A nanobody against the helical face of a bacterial DUF4296 protein

The target was a bacterial DUF4296 domain-containing protein: MWQRSALIALCAVLLAACSGSDDRFVETYTDILVVRMSQRDSTDGNRQVQDVLAKHGYSEEAFRREFIERARDPERLRTLLDTARARALRHVELKAKLQQSNRQR

The starting binder was a nanobody (VHH): EVQLVESGGGLVQPGGSLRLSCAASGGTFSGYVMGWFRQAPGKEREFVAAIDNSGGNTAYADSVKGRFTISADNSKNTAYLQMNSLKPEDTAVYYCAKLSYGGGVDWGQGTLVTVSS

This is the structural model for those sequences.
Amino acid sequence: MWQRSALIALCAVLLAACSGSDDRFVETYTDILVVRMSQRDSTDGNRQVQDVLAKHGYSEEAFRREFIERARDPERLRTLLDTARARALRHVELKAKLQQSNRQR
Amino acid sequence: EVQLVESGGGLVQPGGSLRLSCAASGGTFSGYVMGWFRQAPGKEREFVAAIDNSGGNTAYADSVKGRFTISADNSKNTAYLQMNSLKPEDTAVYYCAKLSYGGGVDWGQGTLVTVSS
């Protein structure tokens, strides 16, 4: 019980360094990038992106407005996008390794 | 690699108008924002205006609302900043930026706007 309280306090310190709206934006953008890296058909890709937006509580228009508002501070936006890109690339690389492992069965 | 070329800067009298252009070449992505920023001597670079590639969303700094209008021609990958009712405090180097959903942030080299009598 006390150990879970210490973990909550540590998470609160980490969240103070990165706002909760930044986390939601980064997670949403990461999922969008994974879709775009994995899907060649633009129609299916666009539909999956809509599902990602809905999962995170965005309409398409709300997400576009948030992106353009964040563009007011391009250095911070670049940092968030770099974080999302790195997470998306890791996801795609892990998926490729699992697929290679399955083929060797 | 994306390259951005600004043009349209110059010397203008207070109350005058200029139109800045930013032509993007290289690298193409389906989603992006084109933005304008400015930096006056001795000051930090500040946001001026931005437009997304849908054309439906714009943002402006409070100091330029009603005087500046951002627009885009997606067929030419070009953003425009129409600057009307210019004031001496608008004097700055104006930078174009392309914020690509998949490619990060790219900057132009800047164009000087001087508003002086």

Residues are numbered sequentially along each chain, without an antibody numbering scheme. All structures and outcomes were computed rather than measured, so every statement about binding is a prediction from a modelled interface.

The site lay on the target's helices. In the starting design, binder D52 in CDR2 formed a salt bridge with target R64, while binder V33 and A50 covered a hydrophobic patch at target F67 and I68. CDR3 reached from target A71, P74, L77 and R78 across to Y29 and R85. The framework also took part, with binder F37 and W107 against target P74, and binder F47 and the backbone of Y60 against target R72.

The first variant carried Y101S in CDR3. The tyrosine had rested against target Y29 and F67, and its backbone was hydrogen bonded to Y29. Predicted binding was greatly reduced, and the starting design was retained. The variant could not be placed reliably on the target, which suggested that serine was too small to support this part of the loop.

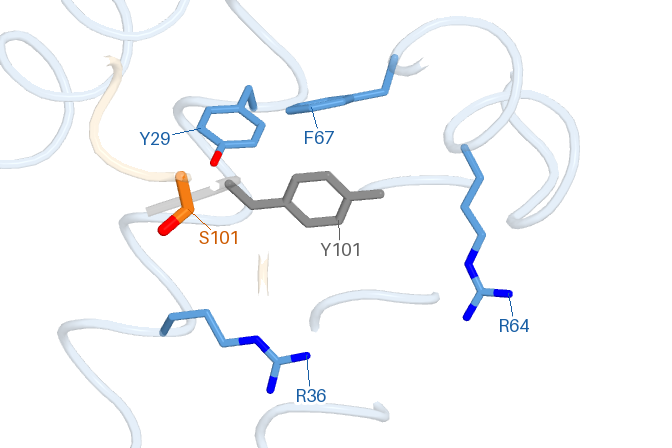
Y101S is shown with target Y29, R36, R64 and F67, with the old side chain in gray, the new one in orange and target residues in blue. These views use one predicted model apiece and draw its polar contacts as dashes; the discussion ignores those that don't recur across predictions.

The edit L99M changed a CDR3 leucine that lay against target A71, P74 and L77. The modelled interface improved, and this became the best design so far. Methionine kept those contacts and also reached target F67. Its longer, unbranched side chain probably followed the hydrophobic surface more easily.

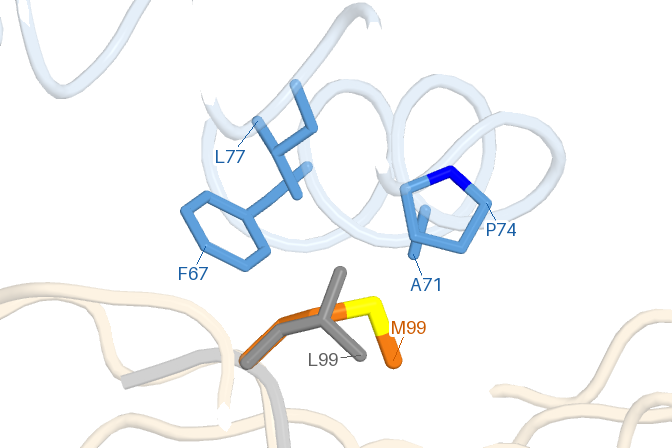
L99M is shown with target F67, A71, P74 and L77.

In CDR2, D52A replaced the aspartate paired with target R64. This variant scored far below the best design so far and was set aside. No dependable binding arrangement emerged. Alanine cannot form a salt bridge, so the charge pair had probably helped to anchor the nanobody.

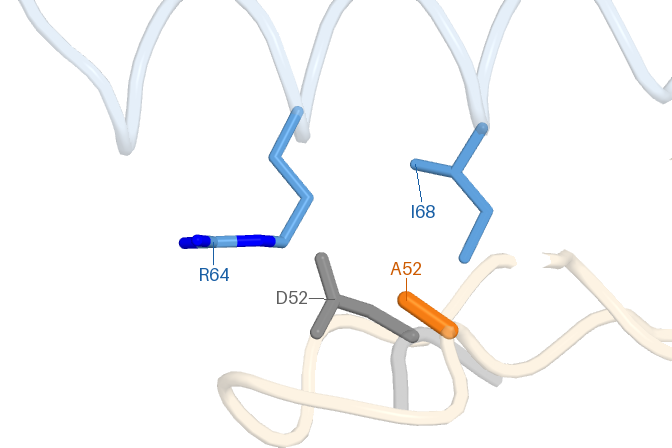
D52A is shown beside target R64 and I68.

G103F put an aromatic ring on a CDR3 glycine whose backbone was hydrogen bonded to target Y29. It came out far behind in the prediction, and glycine stayed. The model gave no clear placement for the binder. The loop may have lacked room for a ring, or needed a backbone shape that glycine adopts more readily.

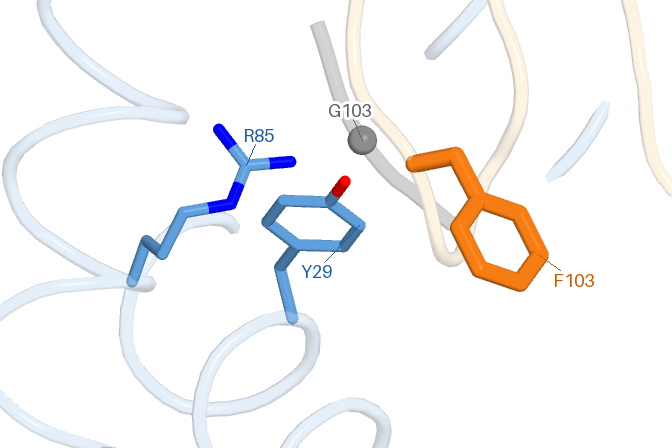
G103F is shown with target Y29 and R85.

G31F made the same substitution in CDR1, at a glycine that only grazed target R64. Predicted binding was improved, and the edit was carried forward. The ring settled against R64, and binder S30 gained a hydrogen bond to target R36. Binder Y101 left target F67 and met L33 and R36 instead. The phenylalanine probably filled unused space, although the shifts around it may also have contributed.

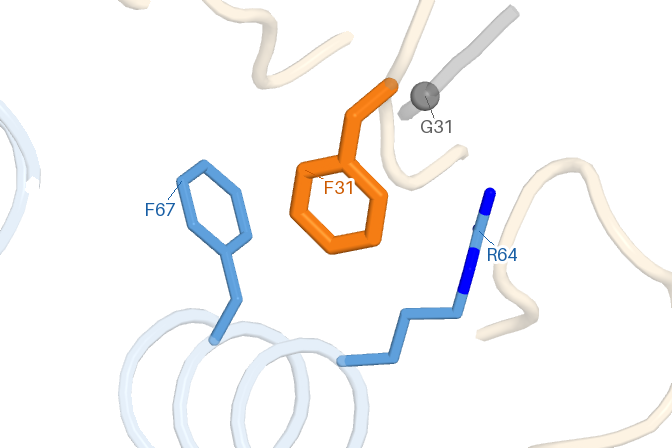
G31F is shown next to target R64 and F67.

One variant combined V33F in CDR1 with S100F in CDR3. The valine had touched target F67, I68 and A71, and the serine backbone had been hydrogen bonded to target Y29. The modelled interface deteriorated sharply, and neither edit was kept. No credible complex was found. Crowding at an already fitted surface was a plausible cause, but the effects of the two rings could not be separated.

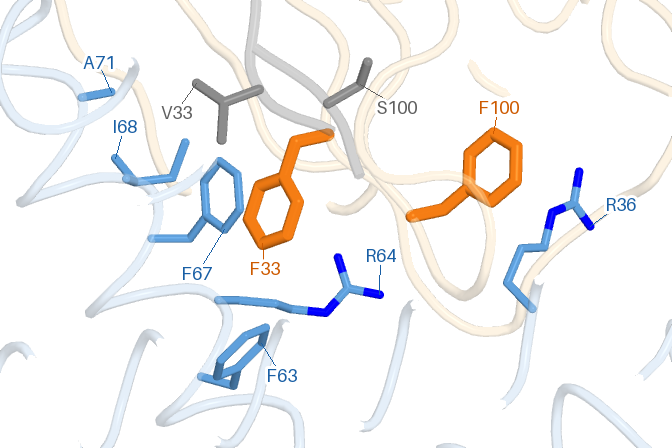
V33F and S100F are shown with target R36, F63, R64, F67, I68 and A71.

S54K lengthened a CDR2 residue that had been in marginal contact with target R64. The variant scored below the best design so far and was dropped. Lysine lay against R64, bringing positive charges close together, and hydrogen bonds were lost between binder S30 and target R36 and between the binder G102 backbone and target R85. Repulsion probably outweighed the added packing.

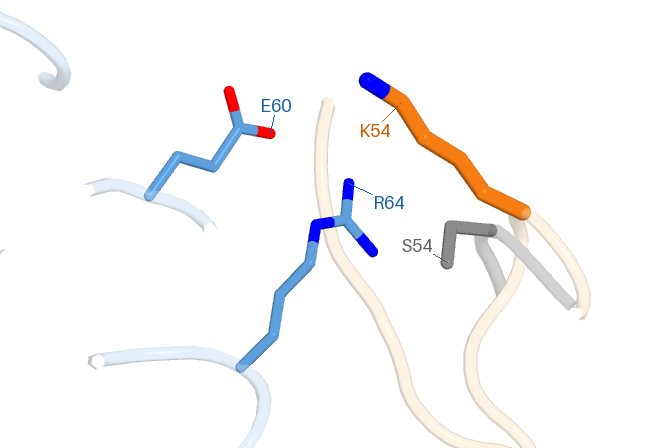
S54K is shown with target E60 and R64.

Y101H exchanged one CDR3 ring for another. The tyrosine by then touched target Y29, I32, L33 and R36, with hydrogen bonds to the backbone of I32 and L33 and from its own backbone to Y29. The variant came out ahead in the prediction and became the best design so far. Histidine kept the backbone bond and lay against Y29 and L33, while binder F31 gained contact with target I32. Taken with the serine result, this suggested that the position needed a ring, and that a smaller one left more room for F31.

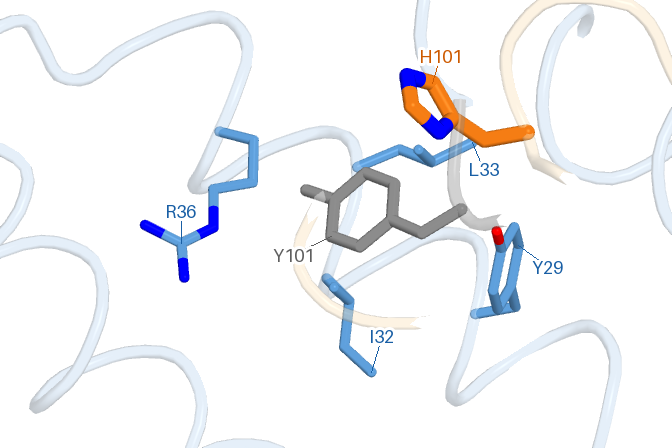
Y101H is shown among target Y29, I32, L33 and R36.

S54K was then tried in the design containing H101, where the serine rested on target R64. Predicted binding was reduced, so serine remained. This time lysine formed a salt bridge with target E60, but it still lay against the like charge of R64. Binder M99 regained a lapsed contact with target F67, and binder V33 lost target A71. The new charge pair apparently did not make up for the unfavorable neighbor.

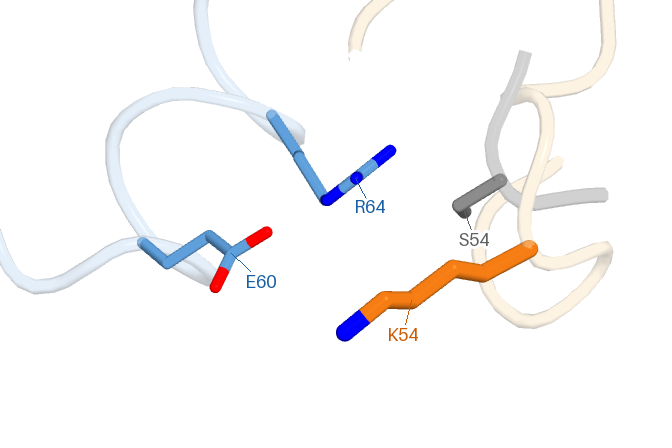
S54K is shown again beside target E60 and R64.

S30N and F31I were made together in CDR1. The serine had been hydrogen bonded to target R36, and the phenylalanine had sat among target I32, V49, E60, F63, R64 and F67. The modelled interface deteriorated, and both edits were discarded. Asparagine kept the bond to R36 and added a backbone hydrogen bond to R64, whereas isoleucine reached only F63 and R64. Poorer filling of the pocket was the likelier cause, though neither edit was tested alone.

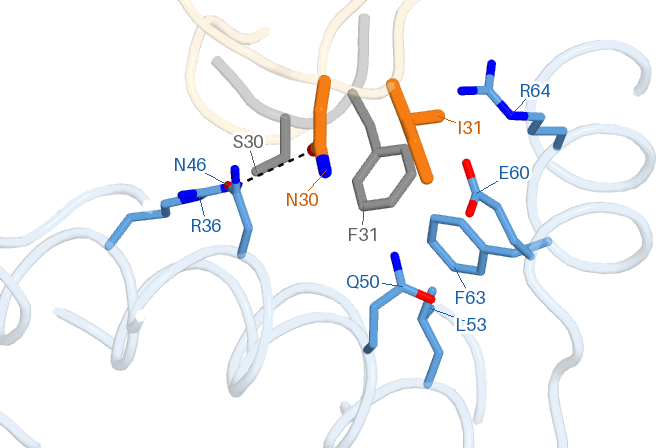
S30N and F31I are shown with target R36, N46, Q50, L53, E60, F63 and R64.

D52E added a methylene group to the CDR2 acid that formed a salt bridge with target R64. It came out far behind in the prediction, and aspartate was retained. The binder had no well-defined position on the target. Since both alanine and glutamate fared badly, the site seemed to need a negative charge at the particular reach of aspartate.

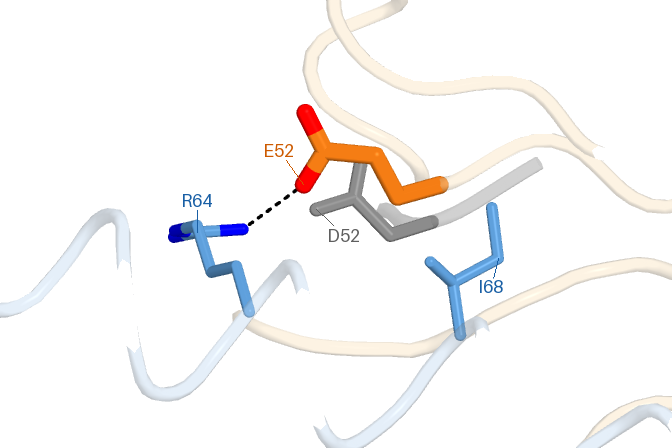
D52E is shown with target R64 and I68.

T58W placed a large ring at a CDR2 position that had only brushed target I68. The variant scored below the best design so far and was not kept. Tryptophan made only glancing contact with target R65 and I68. Meanwhile binder F31 lost target I32 and V49, and binder V33 lost target A71. The bulk may have shifted the nanobody while burying little surface itself.

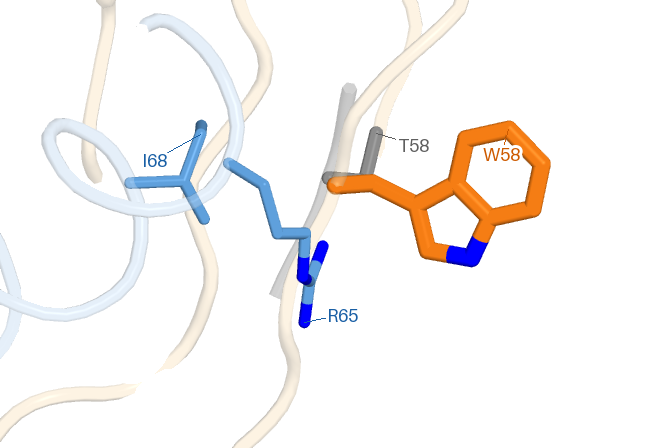
T58W is shown near target R65 and I68.

Another variant paired F31G in CDR1 with N57A in CDR2. The phenylalanine had occupied the pocket around target I32, V49, F63 and F67, while the asparagine had skimmed target R64, R65 and I68. Predicted binding was greatly reduced, and the pair was rejected. Alanine rested on I68, but glycine made no lasting contact. Binder S30 lost its bond to target R36, and binder N53 and S54 lost their contacts with R64, although binder M99 gained target P74 and binder H101 gained target F67. The earlier result for G31F alone pointed to the missing ring as a likely cause, without excluding an effect of N57A.

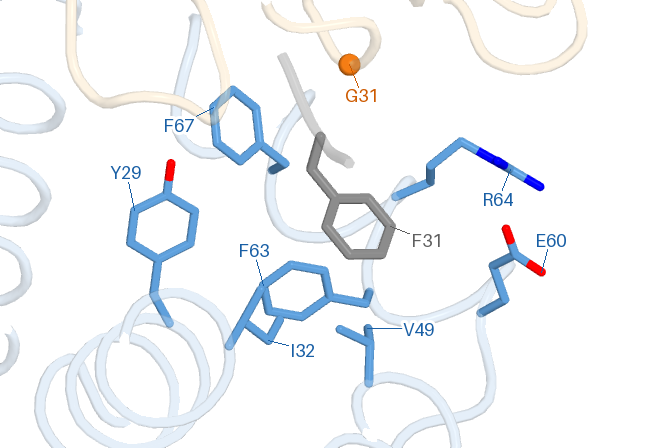
F31G is shown with target Y29, I32, V49, E60, F63, R64 and F67.

N53D and N57I changed two CDR2 asparagines. N53 had been hydrogen bonded to target R64, and N57 had lightly touched target R64, R65 and I68. The modelled interface improved, and both edits were carried forward. Aspartate formed a salt bridge with R64 and isoleucine lay against R64, R65 and I68, while binder S54 lost its contact with R64. Better charge pairing and added nonpolar packing were both plausible reasons, and their shares remained unknown.

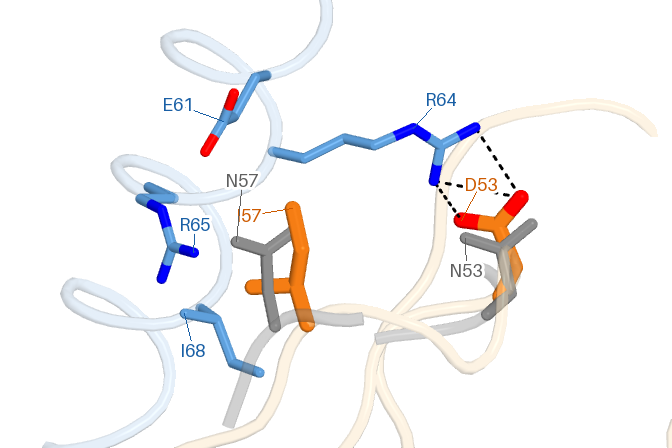
N53D and N57I are shown with target E61, R64, R65 and I68.

G102Q added a polar side chain to a CDR3 glycine in faint contact with target R85. This variant scored above the best design so far and took its place. Glutamine also only grazed R85, so the contacts did not explain the gain.

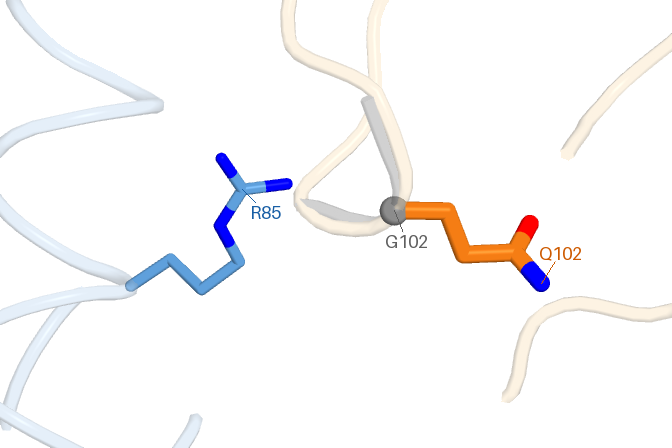
G102Q is shown beside target R85.

D53Q put a longer, neutral amide in place of the CDR2 aspartate that had joined D52 in pairing with target R64. The modelled interface deteriorated greatly, and D53 was retained. Glutamine found no stable partner on the target. Binder F31 also lost target E60, and binder H101 lost a backbone hydrogen bond to target R85. The result supported a role for the negative charge, though length may also have mattered, since the shorter asparagine had been able to bond to R64.

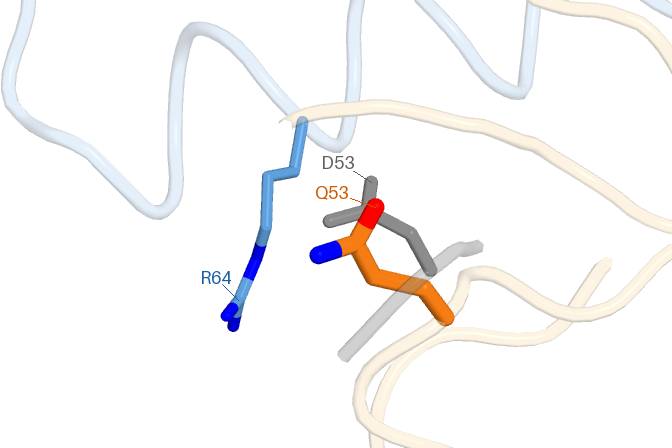
D53Q is shown with target R64.

The best design overall carried G31F, N53D, N57I, L99M, Y101H and G102Q: EVQLVESGGGLVQPGGSLRLSCAASGGTFSFYVMGWFRQAPGKEREFVAAIDDSGGITAYADSVKGRFTISADNSKNTAYLQMNSLKPEDTAVYYCAKMSHQGGVDWGQGTLVTVSS

It came out far ahead of the starting design in the prediction, and its interface was modelled with confidence.

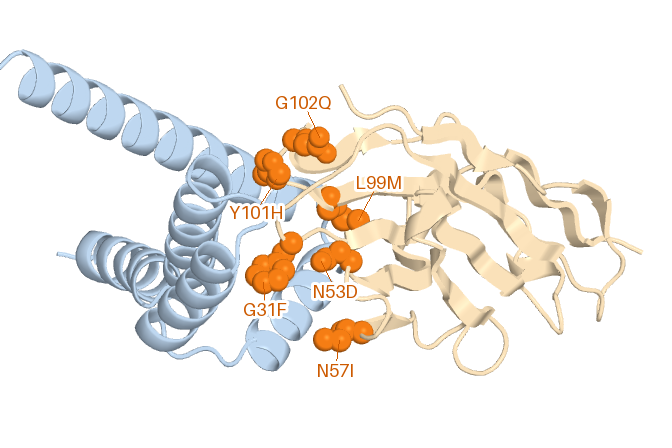
The final complex is shown with the target in pale blue, the binder in pale orange and the side chains that differ from the start as orange spheres.

For this target, the predictions favored short acidic side chains at binder positions 52 and 53, both paired with target R64, and a phenylalanine at binder position 31 to fill the pocket lined by target I32, V49, F63 and F67. They favored moderately sized nonpolar residues along the helical surface from target R64 to L77, supplied by binder V33, M99 and I57, the last tested only together with D53. At binder position 101, a compact ring against target Y29 and L33 did best, and glutamine was preferred to glycine at 102 for no evident reason. The framework contacts with target R72 and P74 were present in both the starting and final designs.

The predictions disfavored a positive charge at binder position 54, removal or lengthening of the acid at 52, glutamine at 53, serine at 101, and variants that gave up the ring at 31. Large aromatic residues were also disfavored at binder positions 58 and 103, and at 33 and 100 together. An added ring appeared to help only where the target offered a pocket to receive it.